# Shaping a nanobody against the peptidase ImmA

A glutamate on a loop of ImmA, a zinc-dependent peptidase from Paenibacillus, offers a binder a charge, a partner for hydrogen bonds and a short stretch of carbon to lean against. The nanobody studied here gathers the tip of its CDR2 loop around that residue. Every structure and every change in binding described below comes from computation, not from experiment.

Target sequence: MQTIVDKLIRKYRTFCPFQIAKGLGIKIIFEDLGESTKGIFYTKFRQKYIVINNQLSHEWQRLICAHELGHNILHAGTNRFFIDDHTFLISGKYERQANIFAVMLLTSIGTIEQGESISSYFSRIEVPKEMVIYYKGAFN

Starting nanobody: EVQLVESGGGVVQPGGSLRLSCVASRIPFSLYGMAWYRQTPGNQRDWLATIFSRGSTFYADSVKGRFTVSRDNAKNTVYLQMNSLRPEDTALYYCRDDDGDYWGQGTLVTVSS

Backbone model:
């Protein structure tokens, strides 16, 4: 997984998930998705979309963009019909993989400093601290 | 419409310094990370530095220790202080927020004897 993330960063010459998604030809849309839905990835007429809930903080919007980008990269062969139902039907393995991908991408801009906790590093790079469980080494 | 306007480019000798400015005109500036990129002819734009909304900074290895990014939220402005400039720093320099849709015209920096 880290090799895939590193290739994307090198190809698009940025750590920004919004810029990487745009480089892949994915359209990003911000809309009100209510209180329970954070984001949606879908394909319509061969155009790929990431829809991000406009009620989220920018920190969460950036994470959701990286998460849905993970589905585009890792789950493309399994995602033909997952409009609006993807997060409902695929809780567990696929959502965990997308979260690991998102955290790998967003943490690649820097490194943890000596004596710094994972939570402190996530604060510096503005990744929600709820996501620390997906950081490398959390499952090794 | 969001506009980002880069300025402060010019011609300097090797070892010299320049300070670039980027003014954002219609974004909620304080809520977004800002980044600097540069582009040489025939190449893609390369990431140089990011300053997050709360002020943390990150740099590409090629500019660490020589370039400093900063922000003034009251002026909707991000800065790039460039010291110890080298001929390979000659490029068109751009700023950008995270979700910006367009590249501006940039500001040209030329480092030559």
């Amino acid at each position: 997984m880290q090799t895939i993330v590193d290739k994307l960063i090198r190809k698009y010459r940025t750590f920004c998930p919004f810029q990487i998604a745009k480089g892949l030809g994915i359209k990003i849309i911000f809309e009100d998705l209510g209180e329970s839905t954070k984001g949606i990835f879908y394909t319509k007429f061969r155009q790929k979309y990431i829809v991000i809930n406009n009620q989220l903080s920018h920190e969460w919007q950036r994470l959701i963009c990286a998460h849905e980008l993970g589905h585009n990269i890792l789950h493309a062969g399994t995602n033909r019909f997952f409009i609006d139902d993807h997060t409902f039907l695929i809780s567990g393995k696929y959502e965990r993989q997308a979260n690991i991908f998102a955290v790998m991408l967003l943490t690649s801009i820097g490194t943890i400093e000596q004596g710094e906790s994972i939570s402190s590093y996530f604060s510096r790079i503005e990744v929600p601290k709820e996501m620390v469980i997906y950081y490398k080494g959390a499952f090794n | 419409e969001v506009q980002l306007v880069e300025s402060g480019g010019g011609v300097v000798q090797p070892g010299g310094s320049l300070r670039l400015s980027c003014v954002a005109s219609r974004i909620p500036f304080s809520l977004y990370g800002m980044a600097w990129y540069r582009q040489t002819p025939g190449n893609q734009r390369d990431w140089l530095a990011t300053i997050f909304s709360r002020g943390s900074t990150f740099y590409a290895d090629s500019v660490k220790g020589r370039f400093t990014v900063s922000r003034d939220n009251a002026k909707n402005t991000v800065y790039l202080q460039m010291n110890s400039l080298r001929p390979e720093d000659t490029a068109l320099y751009y700023c950008r927020d995270d979700d910006g849709d367009y590249w501006g015209q940039g500001t040209l920096v030329t480092v030559s004897s």

Residues are numbered sequentially along each chain, not by an antibody scheme. The glutamate is the target's Glu126, and CDR2 also covers the nearby Ile109, Arg124 and Ile125. CDR3 meets the target's Phe18, Gln19, Lys22 and His58, while the nanobody's framework lies along the target loop from Arg13 to Phe15. Each candidate carries one mutation and is compared with the baseline, the best design up to that point.

## Where CDR3 and CDR2 meet the target

The first candidate has isoleucine in place of Asp98, a CDR3 residue that rests against the target's Phe18 and His58 and hydrogen-bonds to the histidine. The mutation is expected to hurt. Isoleucine gives up those contacts and touches the target's Arg62 instead. The binder's Asp99 gains a salt bridge to that arginine, but its Gly100 loses a backbone hydrogen bond to the target's Lys22. A branched, nonpolar side chain probably cannot replace the polar link that holds this loop in position.

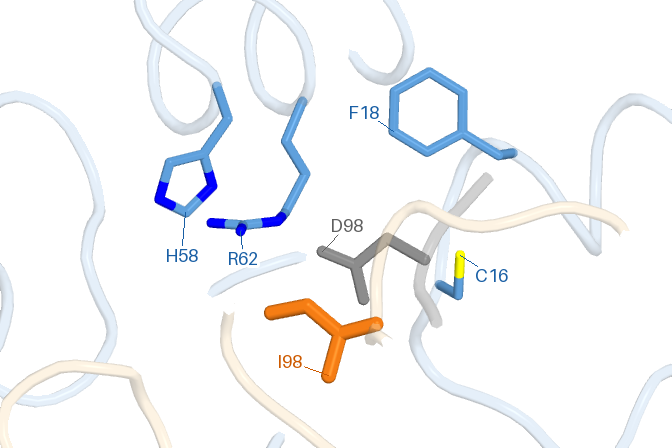
Isoleucine in place of Asp98 near the target's Phe18, His58 and Arg62, with the old side chain gray, the new one orange and target residues blue. Dashes in these pictures mark polar contacts in a single prediction; only those that persist from model to model count as bonds in the text.

In CDR2, Phe52 lies against the target's Ile109, Ile125 and Glu126. Tyrosine in place of Phe52 is predicted to be harmful. The ring keeps the same partners, so the contacts do not explain the result. One possibility is that the added hydroxyl is partly buried without a hydrogen bond to make up for the water it loses.

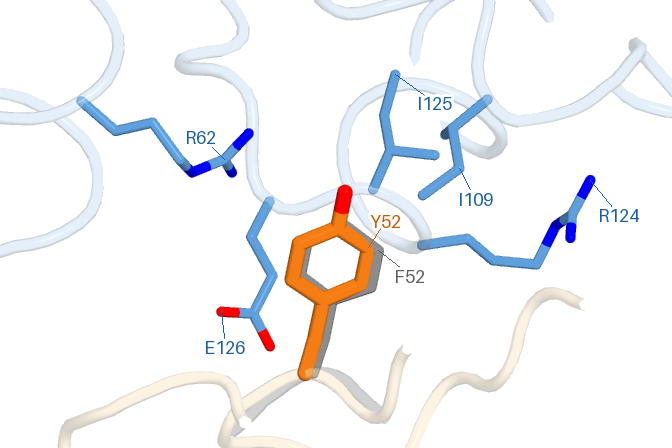
Tyrosine in place of Phe52, with the target's Ile109, Ile125 and Glu126.

Next comes leucine in place of Gly100, whose backbone bonds to the target's Lys22. This is predicted to be harmless, though no improvement. Leucine finds no lasting partner. The binder's Gln44, Asp98 and Asp99 gain contacts with the target's Arg13, Cys16 and His58, respectively, while its Tyr37 lets go of Thr14 and its Trp47 loses a backbone bond to Arg13. The gains and losses may cancel, and the baseline stays as it is.

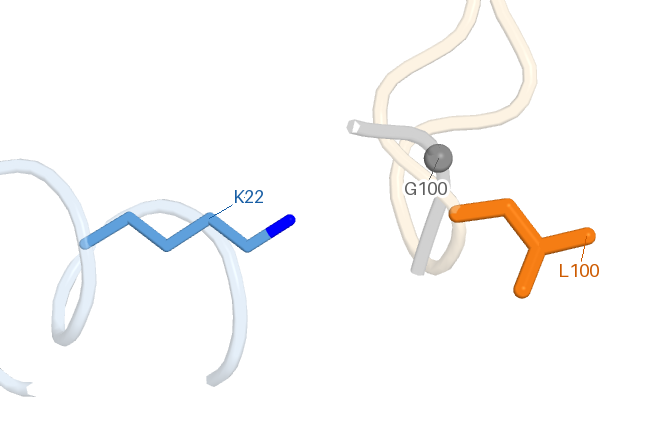
Leucine in place of Gly100, with the target's Lys22.

## Around the target's Arg124, Glu126 and His58

The binder's Ser56 touches the target's Arg124 and hydrogen-bonds to its backbone. Aspartate in place of Ser56 is expected to hurt badly, and the candidate has no reliably modelled position on the target. A negative charge might seem a natural match for arginine, but the serine's bond is to the main chain. If its hydroxyl donates a hydrogen to a carbonyl oxygen there, a carboxylate would be repelled instead.

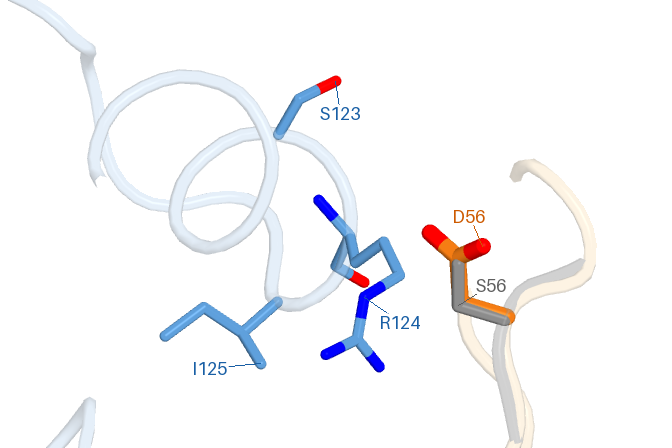
Aspartate in place of Ser56, laid onto the baseline's pose beside the target's Ser123, Arg124 and Ile125.

Another candidate changes the same neighbor of the target's Arg124, with tyrosine in place of Ser56. The mutation is predicted to be harmful. Tyrosine still touches the arginine, but the backbone bond disappears, and the binder's Asp98 slips off the target's Phe18. Tyrosine's hydroxyl probably sits too far out to do the job of serine's.

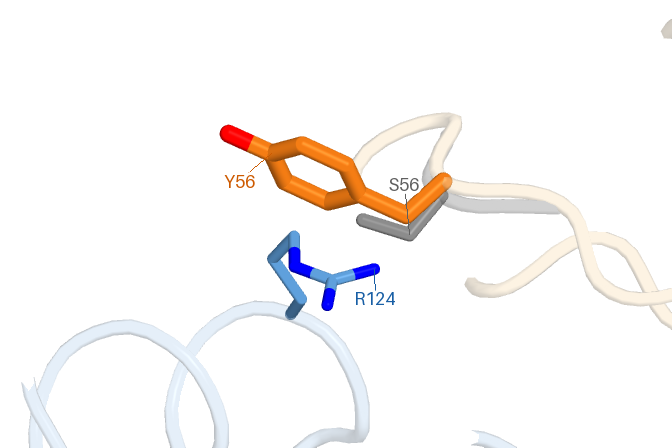
Tyrosine in place of Ser56, with the target's Arg124.

The binder's Ser53 bonds to the target's Glu126 through both its backbone and its side chain. With glycine in place of Ser53, predicted binding is essentially unchanged. The backbone bond survives, while the side-chain bond and the contact between the binder's Asp98 and the target's Phe18 are lost. This hydroxyl appears dispensable, and glycine is not carried forward.

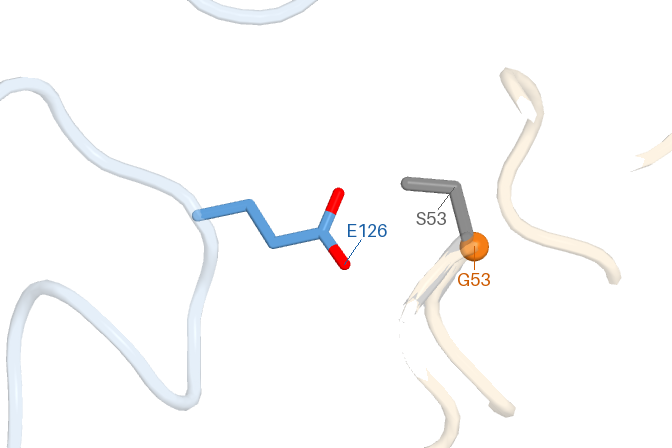
Glycine in place of Ser53, with the target's Glu126.

Valine in place of Arg54 changes a CDR2 residue that forms a salt bridge with the target's Glu59, bonds to the backbone of Ser123, and meets Glu126 through close contact and its own backbone. It is predicted to be very harmful, and no trustworthy arrangement of the complex emerges. Short, branched and uncharged, valine is probably a poor fit between acidic residues.

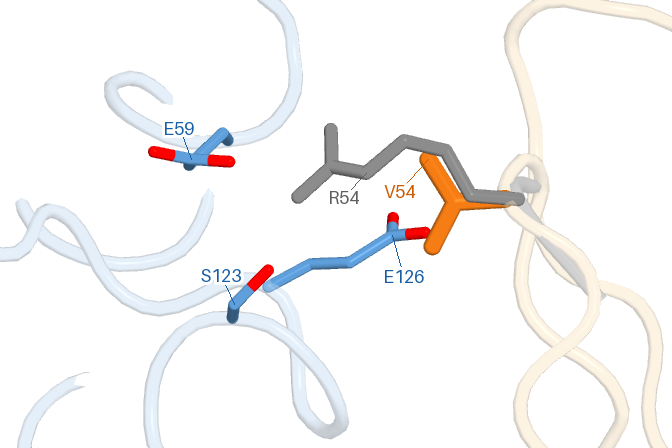
Valine in place of Arg54, laid onto the baseline's pose beside the target's Glu59, Ser123 and Glu126.

Over in CDR1, Tyr32 leans on the target's His58. Serine in place of Tyr32 is expected neither to help nor to hurt. The smaller residue only grazes the histidine, which suggests that the ring contributes little. The baseline keeps its tyrosine.

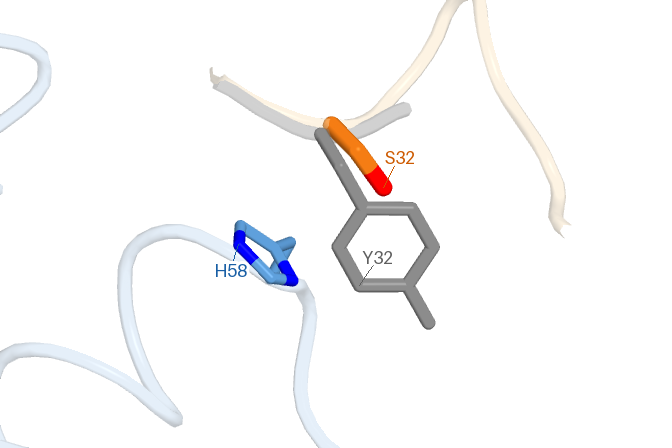
Serine in place of Tyr32, with the target's His58.

Lysine in place of Arg54 returns to the residue that reaches the target's Glu59, Ser123 and Glu126. This mutation is predicted to be harmless, without displacing the baseline. Only the backbone bond to Glu126 remains, and the binder's Trp47 gains a contact with the target's Thr14. Set beside valine, lysine suggests that a long, positive side chain near the glutamates matters more than arginine's particular bonds.

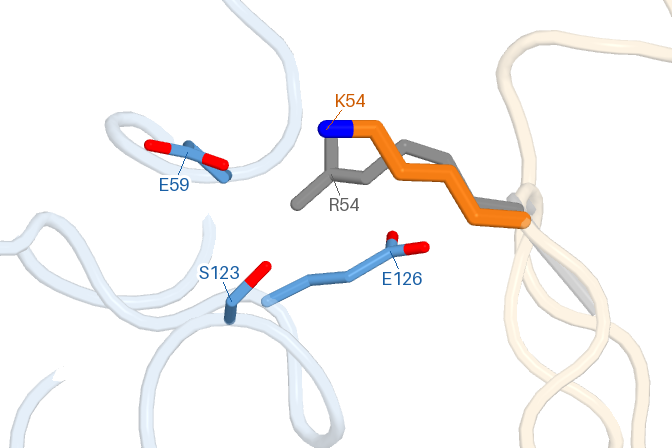
Lysine in place of Arg54, with the target's Glu59, Ser123 and Glu126.

## The target's Phe18, its isoleucines and the CDR1 edge

The binder's Asp99 sits against the target's Phe18. Asparagine in place of Asp99 is expected to help, and this candidate becomes the baseline. Asparagine keeps the ring contact and adds a hydrogen bond to the target's His58, although the binder's Asp98 no longer touches Phe18. The side chain is nearly the same shape, so the likely benefit is the removal of a charge that is costly to shield from water beside a nonpolar ring.

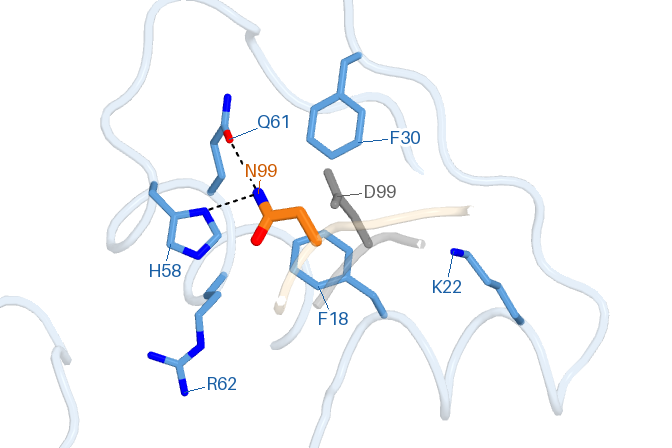
Asparagine in place of Asp99, with the target's Phe18, Lys22, Phe30 and His58.

With Asn99 retained, the next mutation is threonine in place of Phe52, the ring spanning the target's Ile109, Ile125 and Glu126. It is expected to hurt severely. Threonine touches and hydrogen-bonds to Glu126 but reaches neither isoleucine, while the binder's Asp101 draws closer to the target's Lys22. The new polar bond seems a poor trade for the lost hydrophobic cover.

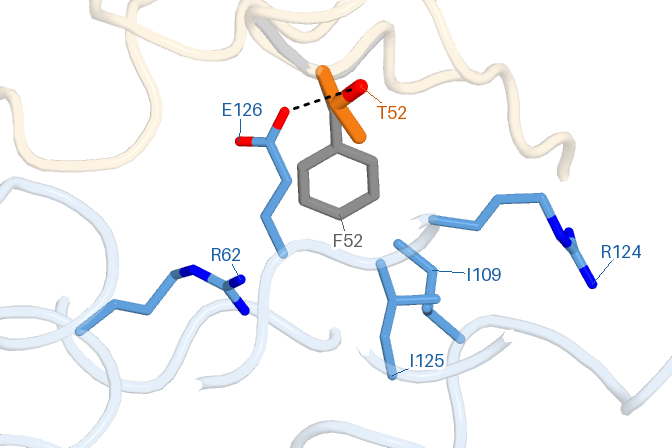
Threonine in place of Phe52, with the target's Ile109, Ile125 and Glu126.

Leucine in place of Phe52 presents an aliphatic side chain to the same isoleucines and glutamate. It is predicted to be harmful, though less so than threonine. Leucine holds the target's Ile125 and Glu126 but misses Ile109. Being hydrophobic is apparently not enough without the reach of the ring.

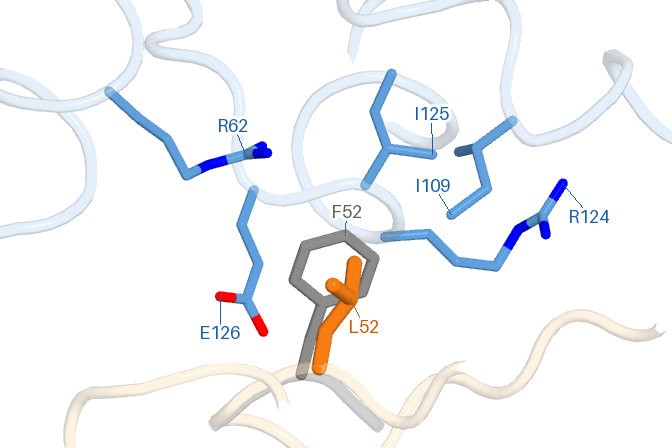
Leucine in place of Phe52, with the target's Ile109, Ile125 and Glu126.

Leu31 in CDR1 only brushes the target's His58. Threonine in place of Leu31 is predicted to be harmless and brings no gain, so it is not kept. The contact stays just as faint, as befits a position at the margin of the interface.

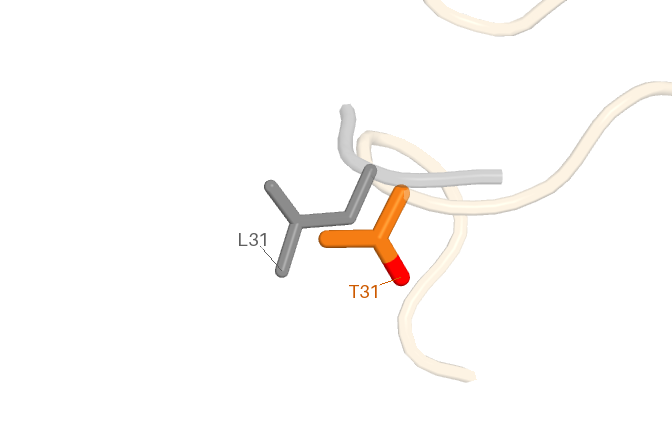
Threonine in place of Leu31, with no target residue close enough to be drawn.

A further candidate has proline in place of Phe52, again facing the target's Ile109, Ile125 and Glu126. The mutation is expected to hurt greatly, and the modelled nanobody finds no dependable placement. Proline removes the broad aromatic surface and restricts the backbone, which may also distort CDR2.

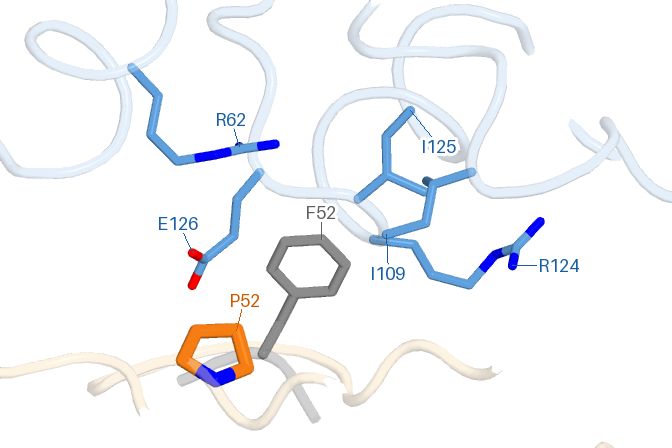
Proline in place of Phe52, with the target's Ile109, Ile125 and Glu126.

In this baseline, the binder's Phe58 covers the target's Ile109, Gly110, Tyr121 and Ile125. Leucine in place of Phe58 is predicted to be strongly harmful. It retains only Ile109 and Gly110, and the binder's Thr50 and Phe52 both lose touch with Ile109. The ring therefore seems to seat its neighbors as well as make contacts of its own.

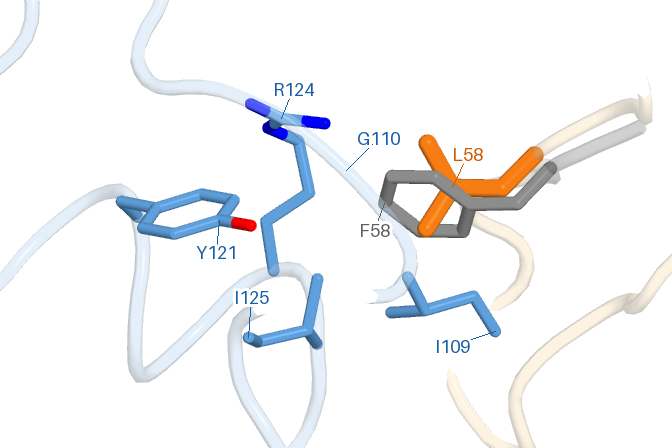
Leucine in place of Phe58, with the target's Ile109, Gly110, Tyr121 and Ile125.

## Beside the target's aromatic rings

The binder's Asn99 rests on the target's Phe18 and bonds to His58. Valine in place of Asn99 is predicted to be helpful, and it is carried into the baseline. Valine gives up the histidine bond but touches both Phe18 and Phe30, and its backbone bonds to Lys22. The binder's Asp98 also regains the target's Phe18 and forms a backbone bond to Gln19. The progression from aspartate through asparagine to valine suggests that this aromatic patch prefers an uncharged partner, and a nonpolar one most of all.

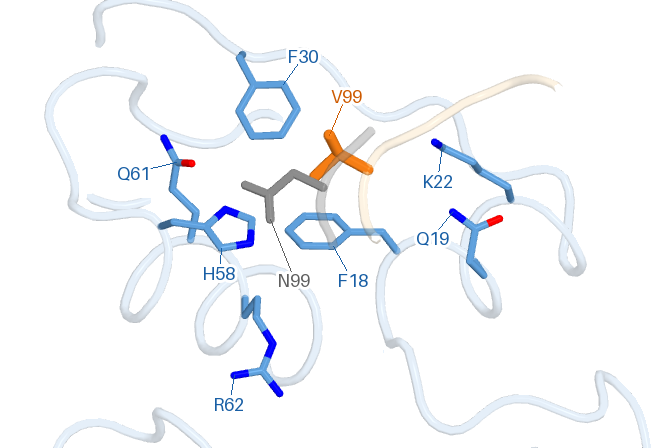
Valine in place of Asn99, with the target's Phe18, Lys22, Phe30 and His58.

With Val99 present, the binder's Phe58 contacts the target's Ile109, Gly110, Tyr121, Arg124 and Ile125. Tyrosine in place of Phe58 is expected to hurt. It hydrogen-bonds to Arg124 but loses Tyr121, and the binder's Asp98 gives up its contacts with the target's Phe18 and Gln19. The hydroxyl may shift the ring enough to spoil the wider fit. Leucine loses Tyr121 too, hinting that this contact matters.

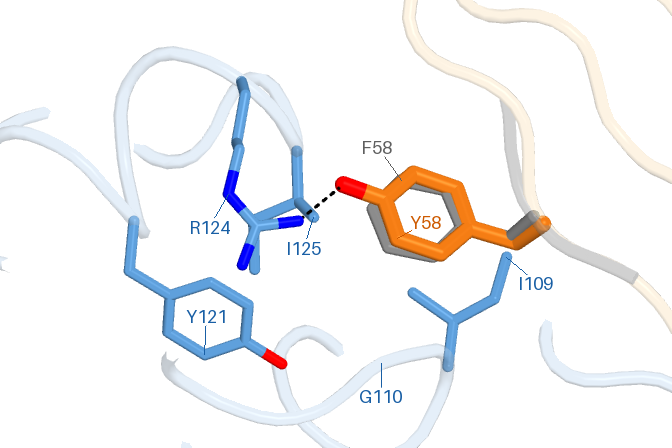
Tyrosine in place of Phe58, with the target's Ile109, Gly110, Tyr121, Arg124 and Ile125.

## The interface as a whole

The best design differs from the start only by valine in place of Asp99, reached by way of asparagine. It is predicted to bind far better than the starting nanobody, and its interface is modelled with confidence.

Final nanobody: EVQLVESGGGVVQPGGSLRLSCVASRIPFSLYGMAWYRQTPGNQRDWLATIFSRGSTFYADSVKGRFTVSRDNAKNTVYLQMNSLRPEDTALYYCRDDVGDYWGQGTLVTVSS

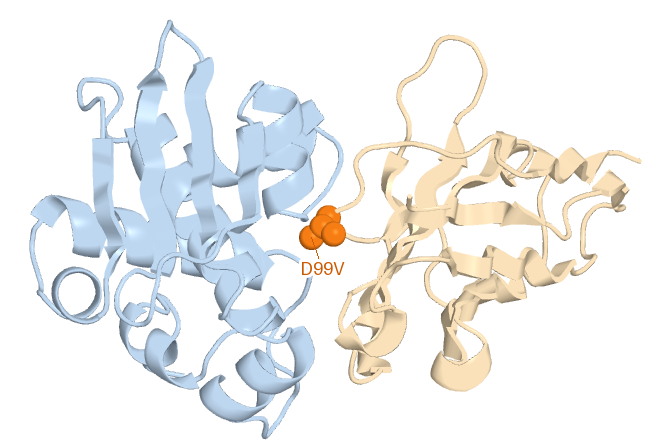
The final complex, with the target pale blue, the binder pale orange and the changed side chain, Val99, as orange spheres.

The predictions favor a binder that covers two hydrophobic patches on ImmA. Around the target's Ile109, Tyr121 and Ile125, they favor phenylalanine at binder positions 52 and 58, where smaller side chains and added hydroxyls both fare worse. At the target's Phe18 and Phe30, they favor a compact nonpolar residue such as valine at binder position 99.

Around these patches, the preferred binder residues are serine at 56 for the backbone of the target's Arg124, arginine or lysine at 54 near its glutamates, and aspartate at 98 beside its His58. Binder positions 31, 32, 53 and 100 tolerate the mutations tried, without gain. The predictions argue against a negative charge at 56 or 99, bulk at 56, a branched nonpolar residue at 54 or 98, and any trade of hydrophobic coverage at 52 or 58 for an extra hydrogen bond.